# A nanobody against a PAS domain-containing protein

The target is a PAS domain-containing protein from Oxalobacteraceae.

Target sequence: MQNVELNAIEILFDELSDVAFFVKDRDGRYLAANRTLVRRCGLRTKQEIVGKTVLEVHPRHLAQTYMAQDREVIEAGHTINKHLELHLYPNRRHGWCLTHKTPLRNDAGAIVGLVGTSHDLGLADDLHPVYRQIASIAQHIRDHYREPLCLNQLAQDAGLPLARVERLFQRVFHYSPRQLLLQSRLDGALALIEADPARSIADIANDCGYSDHSAFSRQFKALTGMTPMQYRAQQHGERPQAAPSMASWAELRA

Starting nanobody, numbered sequentially along the chain: QVQLVESGGGSVQAGGSLRLSCAASGSISNIIVMGWYRQAPGKQRELVAAITIGGGTNYADFVKGRFTISRDNAKNTVYLQMNSLKPEDTAVYYCKAIQLRFTPSASVVEYWGQGTQVTVSS

Folding the sequences together gives this model.
């Protein structure tokens, strides 16, 4: 598919502010994306996303989730219709979104890809109040990841049993409150390593809420594939074009 | 081929309301957005409102809060509810649909209705 042939769609969707729009082929490669989606990915231009897969643009954990959803649409012909979810964005603290994905068919009726939208709802007052409580918990984790957090106490302060918070997080975010905390700490650590490459790994771990530096190194390696020291060494060379960030993971859910 | 037929235009006094309809028929697969445009005499055609296949909506700044776009999937029809009409809303209103096609490469096909006149008198 040629970018020129899709230009009218992208221009129209650029006029539709607050709506992320995307088209993917059968291999999960972006064929089109509007400016809203590009900004949500933390990118500057449509060219940076077109032709790429979710694995090339998103953190691995989120990319695998998006690929599974896309497979249901492309292979099974299912529509994801008005799927309500809470997104955490780098340029937005959080917001309710409705996501729609449907098969894209050629003239013979064969599925050749998918088309999708994600619309920010802002305050969706017709939603059950418990989703507002879940959003508050998620925001608190993102704002306070550097501090010791007791997830059971946080759930209790929100008026919910921890087990219910965990189930709702899995339903809405597709990961647990603990996973959000650990990912927030990881993203903080990556940012500190990038901003001040001479700073000790121990100090960075402390600033990101770890009291046990061995636990930090293990978790960092489990999530990134390398130790903090190896990552810092890599940063002194040429920076990878698609460096990971916390913001990209939430935005690329679309 | 997709055919778009508008209806619901007419004359009203300022402050009044009208509801425009646009029925789509024919080969309507892969219509990814439908919208309303308007053109006043001597002016360029401008976007009024659009609705995506997912139900997401967007409005031009000059009509936000007064107009509402909606769709009825069973009838393949898109509506524009226009409230608190002003004389400057006088224009021909056109329905537009965007279809994404694959033959053998992807392309965009645009369809326009014939337009329906809206006249708002003071």
């Amino acid at each position: 598919m040629q970018n020129v042939e899709l230009n009218a769609i992208e221009i129209l969707f650029d006029e539709l502010s607050d709506v992320a729009f995307f088209v993917k082929d059968r291999d999960g490669r972006y064929l089109a994306a509007n400016r809203t989606l590009v900004r949500r990915c933390g990118l500057r231009t449509k060219q940076e996303i077109v032709g790429k897969t979710v694995l090339e643009v998103h953190p691995r954990h989120l990319a695998q989730t998006y690929m599974a959803q896309d497979r249901e649409v492309i292979e099974a012909g299912h529509t994801i219709n008005k799927h309500l979810e809470l997104h955490l964005y780098p340029n937005r603290r959080h917001g309710w979104c409705l996501t729609h994905k449907t098969p894209l068919r050629n003239d013979a009726g064969a599925i050749v890809g998918l088309v999708g939208t994600s619309h920010d709802l802002g305050l969706a007052d017709d939603l059950h109040p418990v989703y507002r409580q879940i959003a508050s918990i998620a925001q608190h984790i993102r704002d306070h990841y550097r501090e010791p957090l007791c997830l059971n106490q946080l759930a209790q302060d929100a008026g919910l049993p921890l087990a219910r918070v965990e189930r709702l997080f899995q339903r809405v975010f597709h990961y647990s409150p603990r996973q959000l905390l650990l990912q927030s700490r990881l993203d903080g650590a990556l940012a500190l390593i990038e901003a001040d490459p001479a700073r000790s790994i121990a100090d960075i771990a402390n600033d990101c809420g770890y009291s046990d530096h061995s636990a930090f190194s293990r978790q960092f390696k489990a999530l990134t594939g390398m130790t903090p020291m190896q990552y810092r060494a890599q940063q002194h060379g040429e920076r990878p074009q698609a460096a990971p960030s916390m913001a990209s993971w939430a935005e690329l859910r679309a | 081929q997709v055919q778009l037929v508008e209806s619901g235009g007419g004359s009203v006094q300022a402050g009044g309301s009208l509801r425009l309809s646009c029925a789509a028929s024919g080969s309507i697969s892969n219509i990814i957005v439908m919208g309303w445009y308007r053109q006043a005499p001597g002016k360029q055609r401008e976007l009024v409102a659009a609705i995506t296949i997912g139900g997401g909506t967007n409005y031009a700044d000059f009509v936000k809060g007064r107009f509402t776009i909606s769709r009825d999937n069973a009838k393949n029809t898109v509506y524009l509810q226009m409230n608190s009409l002003k004389p400057e809303d006088t224009a021909v209103y056109y329905c537009k649909a965007i279809q994404l096609r694959f033959t053998p490469s992807a392309s965009v096909v645009e369809y326009w209705g014939q337009g329906t006149q809206v006249t708002v008198s003071s």

All structures here, and the effect of every edit on binding, are inferred from computed predictions rather than measured.

## The binder's CDR loops

N30S/R101Y is a predicted loss for binding relative to the template, the best design so far, which at this point is the starting nanobody. The edits shorten a polar side chain in CDR1 and exchange a positive charge in CDR3 for an aromatic ring. Neither design can be placed reliably on the target, so no contact accounts for the loss.

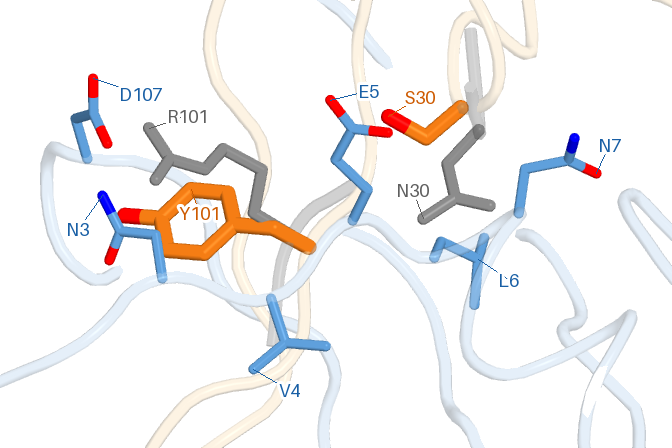
N30S/R101Y near target N3, V4, E5, L6, N7 and D107, with the old binder laid onto the new pose, old side chains in gray, new ones in orange and target residues in blue. The close-ups each come from a single predicted structure, whose polar contacts are dashed; the text counts only contacts that most of the models share.

The T57R/F102D variant is predicted to bind the target worse than the template. It adds a positive charge to CDR2 and replaces a CDR3 ring with a carboxylate. Charged groups are costly to bury, but the binding position is too uncertain to show whether that applies here.

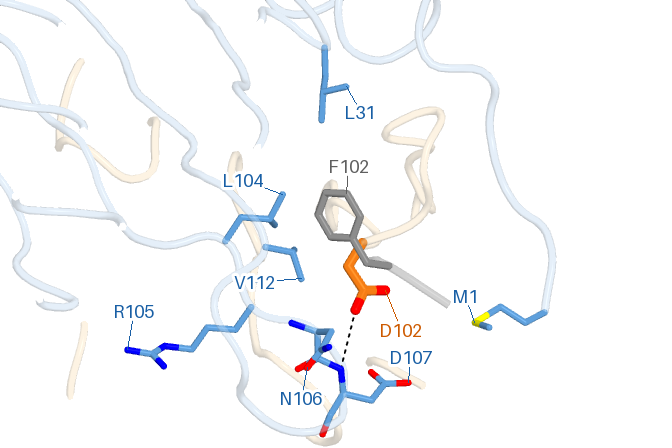
F102D beside target L31, L104, R105, D107 and V112.

The N30T/S107L variant shows reduced binding in the prediction. Threonine brings a branched side chain to CDR1 and leucine adds nonpolar surface to CDR3, yet no definite interface emerges.

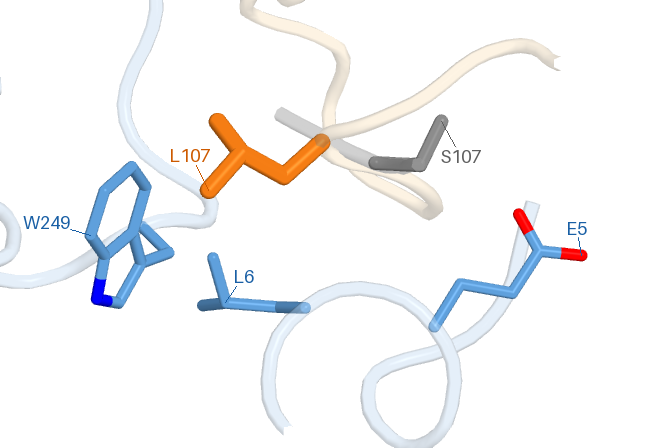
S107L with target E5, L6 and W249.

For I53S/G56Y/F102L, the takeaway is that predicted binding deteriorates. CDR2 gives up a hydrophobic side chain and trades a flexible glycine for a bulky ring, while CDR3 loses an aromatic group. The pose remains unresolved, and the three effects cannot be separated.

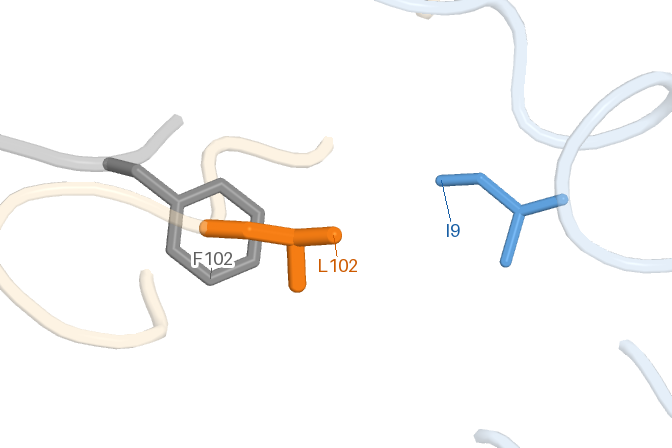
F102L near target I9, with the old binder laid onto the new pose.

Consider I53M/S105P. Relative to the template, computed affinity is lowered. Methionine is more flexible than the CDR2 isoleucine it replaces, and proline restricts the CDR3 backbone, but there are no dependable contacts against which to judge either edit.

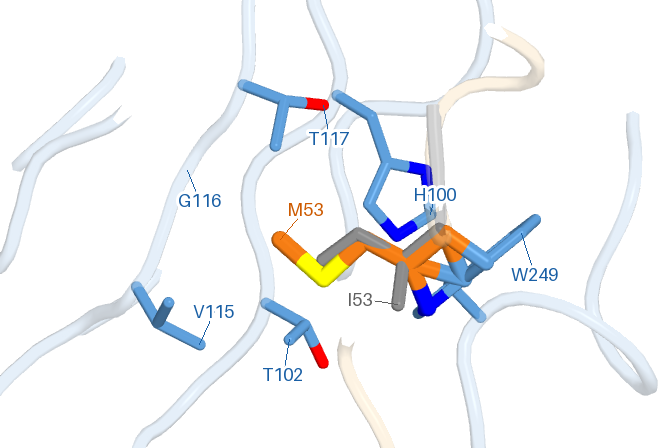
I53M near target H100, V115, G116 and T117, with the old binder overlaid on the new pose.

Once N30S/G54N/T57F is made, the binder is expected to grip the target more loosely than the template does. Alongside the smaller residue in CDR1, CDR2 acquires an amide and an aromatic ring. Its placement stays uncertain, and the starting sequence remains the template.

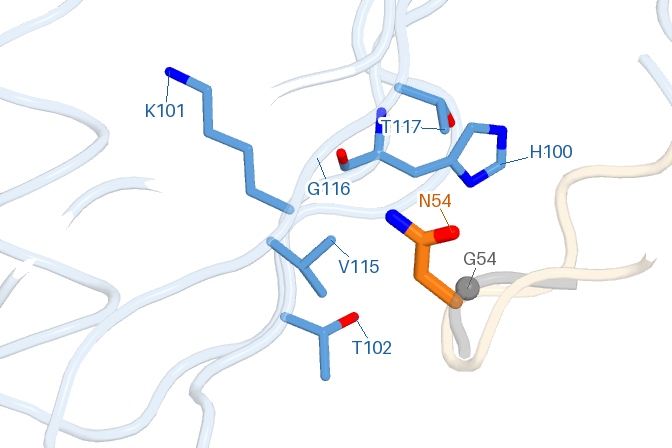
G54N near target H100, K101, T102 and T117, with the old binder laid onto the new pose.

## The middle of CDR3

L100K/S105E/A106L is a loss for modelled binding. It introduces two opposite charges into CDR3, one at the expense of a leucine, and enlarges the alanine at position 106. With no settled pose, the result speaks only to the combination.

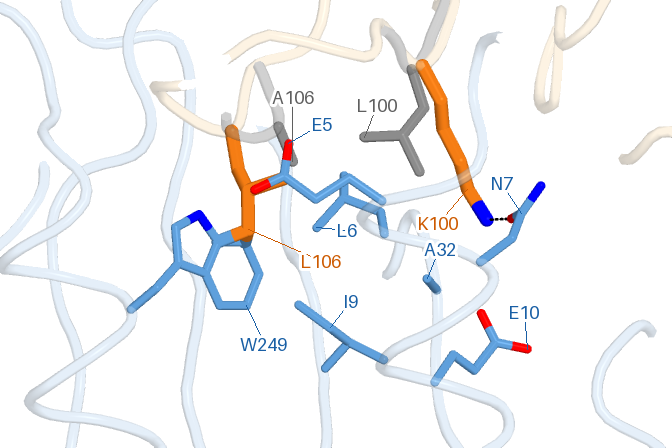
L100K and A106L near target E5, L6, I9, E10 and A32, with the old binder overlaid on the new pose.

The N30Q/V33Y/S105P variant is predicted to bind worse than the template. Two CDR1 side chains grow, and proline again enters CDR3. Both variants carrying S105P lose ground, but each has other edits and neither offers a trustworthy interface, so the proline cannot be singled out.

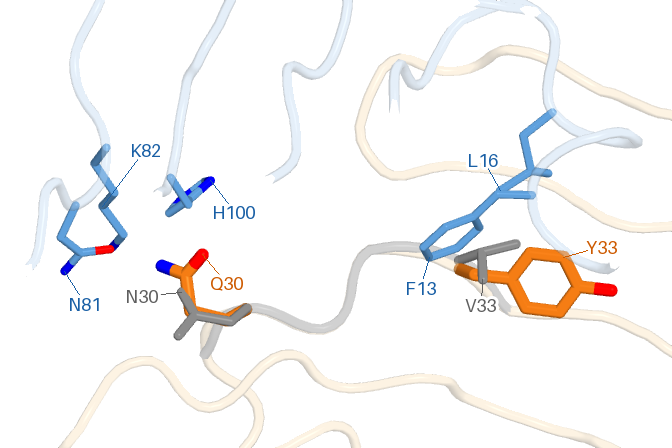
N30Q and V33Y near target F13, L16, K82 and H100, with the old binder laid onto the new pose.

The S105A/A106L variant shows greatly improved predicted binding and becomes the template. Where the starting design has no defined position, this binder sits with its L106 against target L6 and the strand residue V23. Binder A105 makes no consistent contact.

Leucine reaches farther than alanine and can shield these aliphatic target side chains from water, a plausible source of the gain. However, A106L also appears in the unsuccessful L100K/S105E/A106L variant. Any benefit therefore seems to depend on its neighbors, perhaps on keeping L100 or on having a small, uncharged residue at 105.

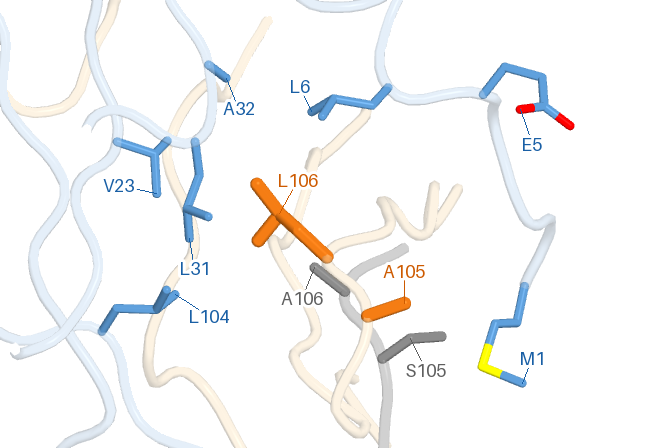
S105A/A106L with target L6, V23, L31, A32 and L104.

## The surface around target I9, F21 and V115

For I32F/I98L/V109F, the takeaway is that predicted binding deteriorates sharply. In the template, I32 of CDR1 rests against the target strand residues F21 and V115, I98 of CDR3 meets the target helix residue I9, and binder V109 has no lasting contact. The variant no longer docks in a defined way. A ring at 32 may crowd a space that suits isoleucine, although the altered branching at 98 or the bulk at 109 could also contribute.

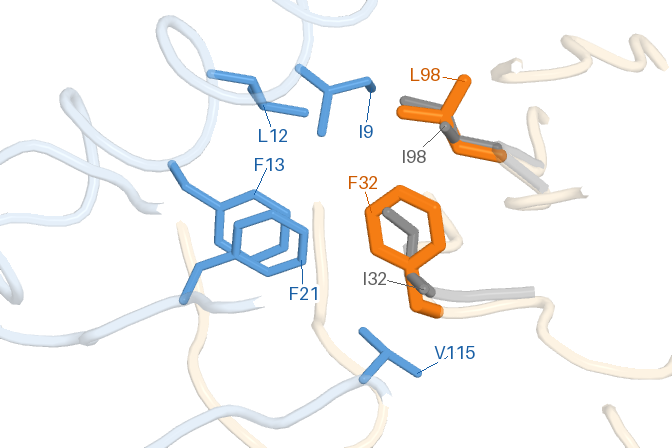
I32F and I98L near target I9, L12, F13, F21 and V115, with the variant laid onto the earlier pose.

Consider I98D/T103S. Relative to the template, computed affinity is greatly lowered. Before the edits, binder I98 lies against target I9 and binder T103 only grazes target D107; afterward, the pose is unreliable. Placing a carboxylate beside a nonpolar residue may be costly in this template, but the threonine could also matter to the shape of CDR3.

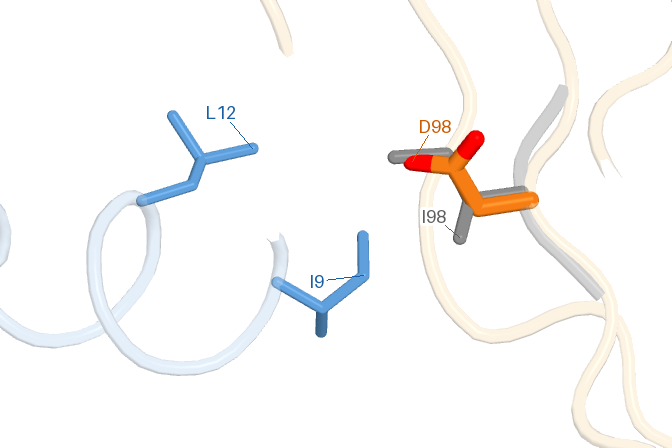
I98D beside target I9 and L12.

Once I53S/L106A/V109L is made, the binder is expected to grip far more loosely than the template does. The edits shrink binder I53, which contacts target H100 and V115, and binder L106, which covers target L6 and V23. The defined pose disappears. Loss of nonpolar surface in both CDR2 and CDR3 is a likely cause, and a larger residue at 109 does not make up for it.

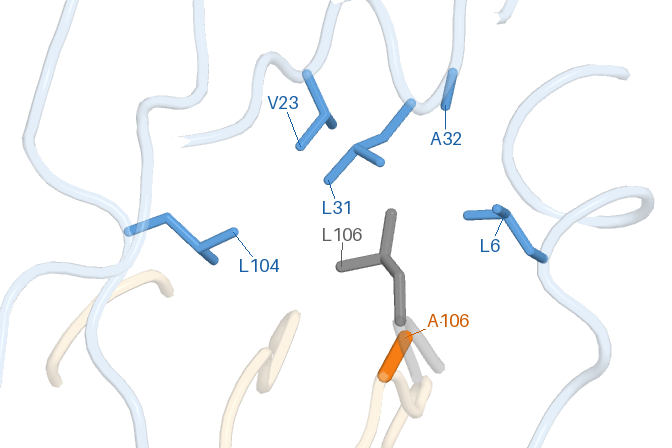
L106A near target L6, V23, L31, A32 and L104, with the variant overlaid on the earlier pose.

I32F/R101E/L106Q is a large predicted loss for binding. It reverses the charge of binder R101, which forms a salt bridge with target D107, makes position 106 polar, and again puts a ring where I32 meets target F21 and V115. No credible pose remains. Charge repulsion, burial of an amide and crowding are all possible reasons. The S105A/A106L design stays the template.

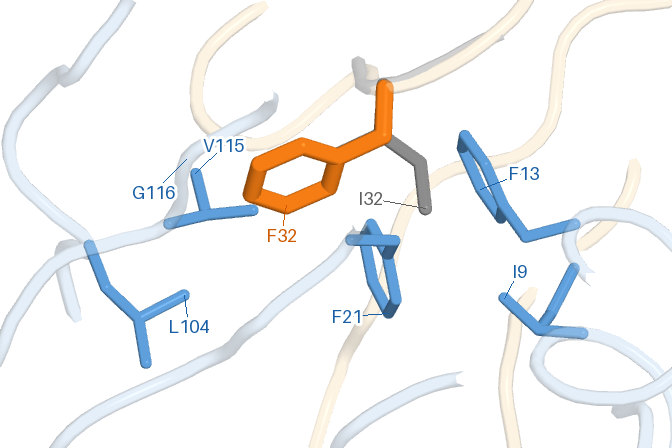
I32F near target I9, F13, F21, L104 and V115, with the variant laid onto the earlier pose.

## CDR2 and the surface around target F13

The T52I/Q99R variant is predicted to bind the target better, and both edits are carried forward. Binder T52 contacts target F13; isoleucine keeps that contact and also reaches target V19. In CDR3, Q99 has no regular partner, while R99 just brushes target D107. The unedited binder I53 gains contacts with target G116 and T117, including a backbone hydrogen bond to T117.

Isoleucine preserves threonine's branching while replacing its hydroxyl with hydrocarbon, which probably suits this nonpolar patch and may seat CDR2 closer to the target strand. Arginine may add some attraction to D107. Neither edit is tested alone.

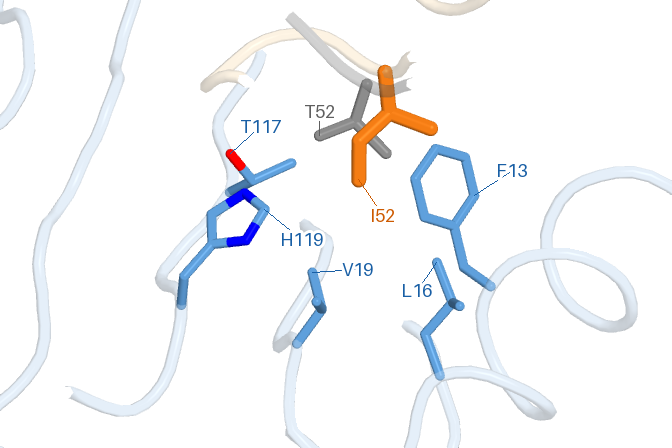
T52I with target F13, L16, V19, T117 and H119.

The G56I/N58V/I98D variant shows improved binding in the prediction and replaces the template. Binder G56 scarcely reaches target H119, whereas I56 lies against both V19 and H119. Binder N58 has no stable contact, whereas V58 meets target L12 and L16. The pose also shifts: binder I32 gains target I9 and binder V33 gains target L12, while binder L106 leaves target L6 and binder V108 leaves target V4.

Binder D98 contacts target I9 as the isoleucine does. Since I98D also belongs to a variant that fares much worse, aspartate here is neither ruled out nor shown to help. Broader hydrophobic contact from CDR2 may outweigh its cost, or the shifted pose may accommodate it better.

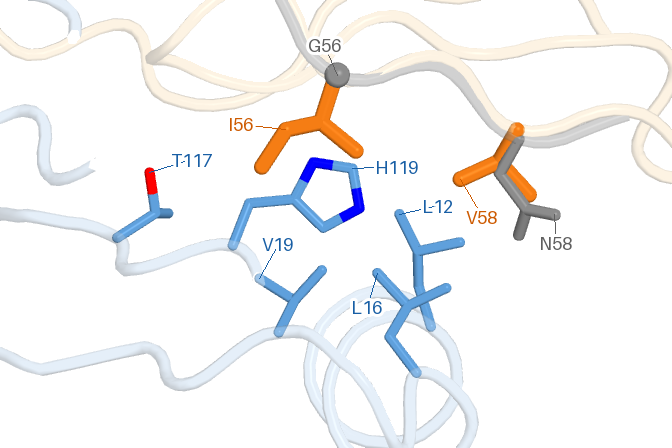
G56I and N58V near target L12, L16, V19, T117 and H119, with the old binder laid onto the new pose.

## The whole interface

The best design overall carries T52I/G56I/N58V/I98D/Q99R/S105A/A106L. It is predicted to bind far better than the starting nanobody, and its interface is modelled with confidence.

Final sequence: QVQLVESGGGSVQAGGSLRLSCAASGSISNIIVMGWYRQAPGKQRELVAAIIIGGITVYADFVKGRFTISRDNAKNTVYLQMNSLKPEDTAVYYCKADRLRFTPALSVVEYWGQGTQVTVSS

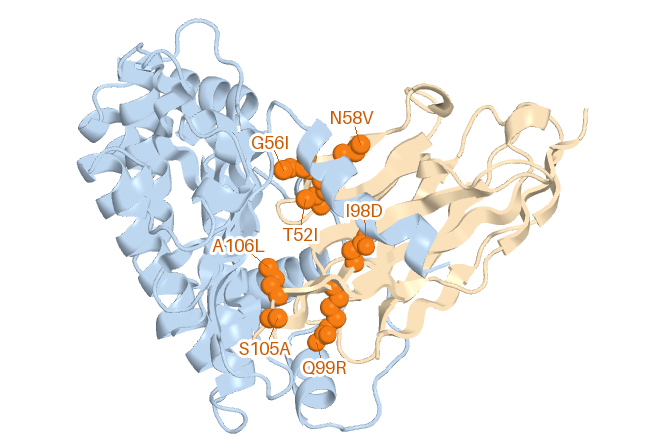
The final complex, with the target in pale blue, the binder in pale orange and side chains that differ from the start as orange spheres.

The predictions favor a binder that covers the target's nonpolar helix and strand residues with mostly aliphatic side chains. In CDR2, this means branched hydrophobic residues: I52 on target F13, I53 along target V115 to T117 with its backbone hydrogen bond, I56 on target V19 and H119, and V58 on target L12 and L16. In CDR1, I32 fits against target I9, F21 and V115, and V33 against target L12 and F13.

CDR3 extends this surface, with L100 on target L104 and V115, F102 on target L31 and V112, L106 on target V23 and L31, and V108 beside D98 on target I9. Polar contacts complete it: binder N30 hydrogen-bonds to the backbone of target R105, and binder R101 pairs with target D107.

Because every variant combines edits, the cautions are inferences. The predictions favor keeping an aliphatic residue rather than a ring at binder position 32, a leucine at 100 and a positive charge at 101, while avoiding proline or glutamate at 105 and small or polar side chains at 53 and 106.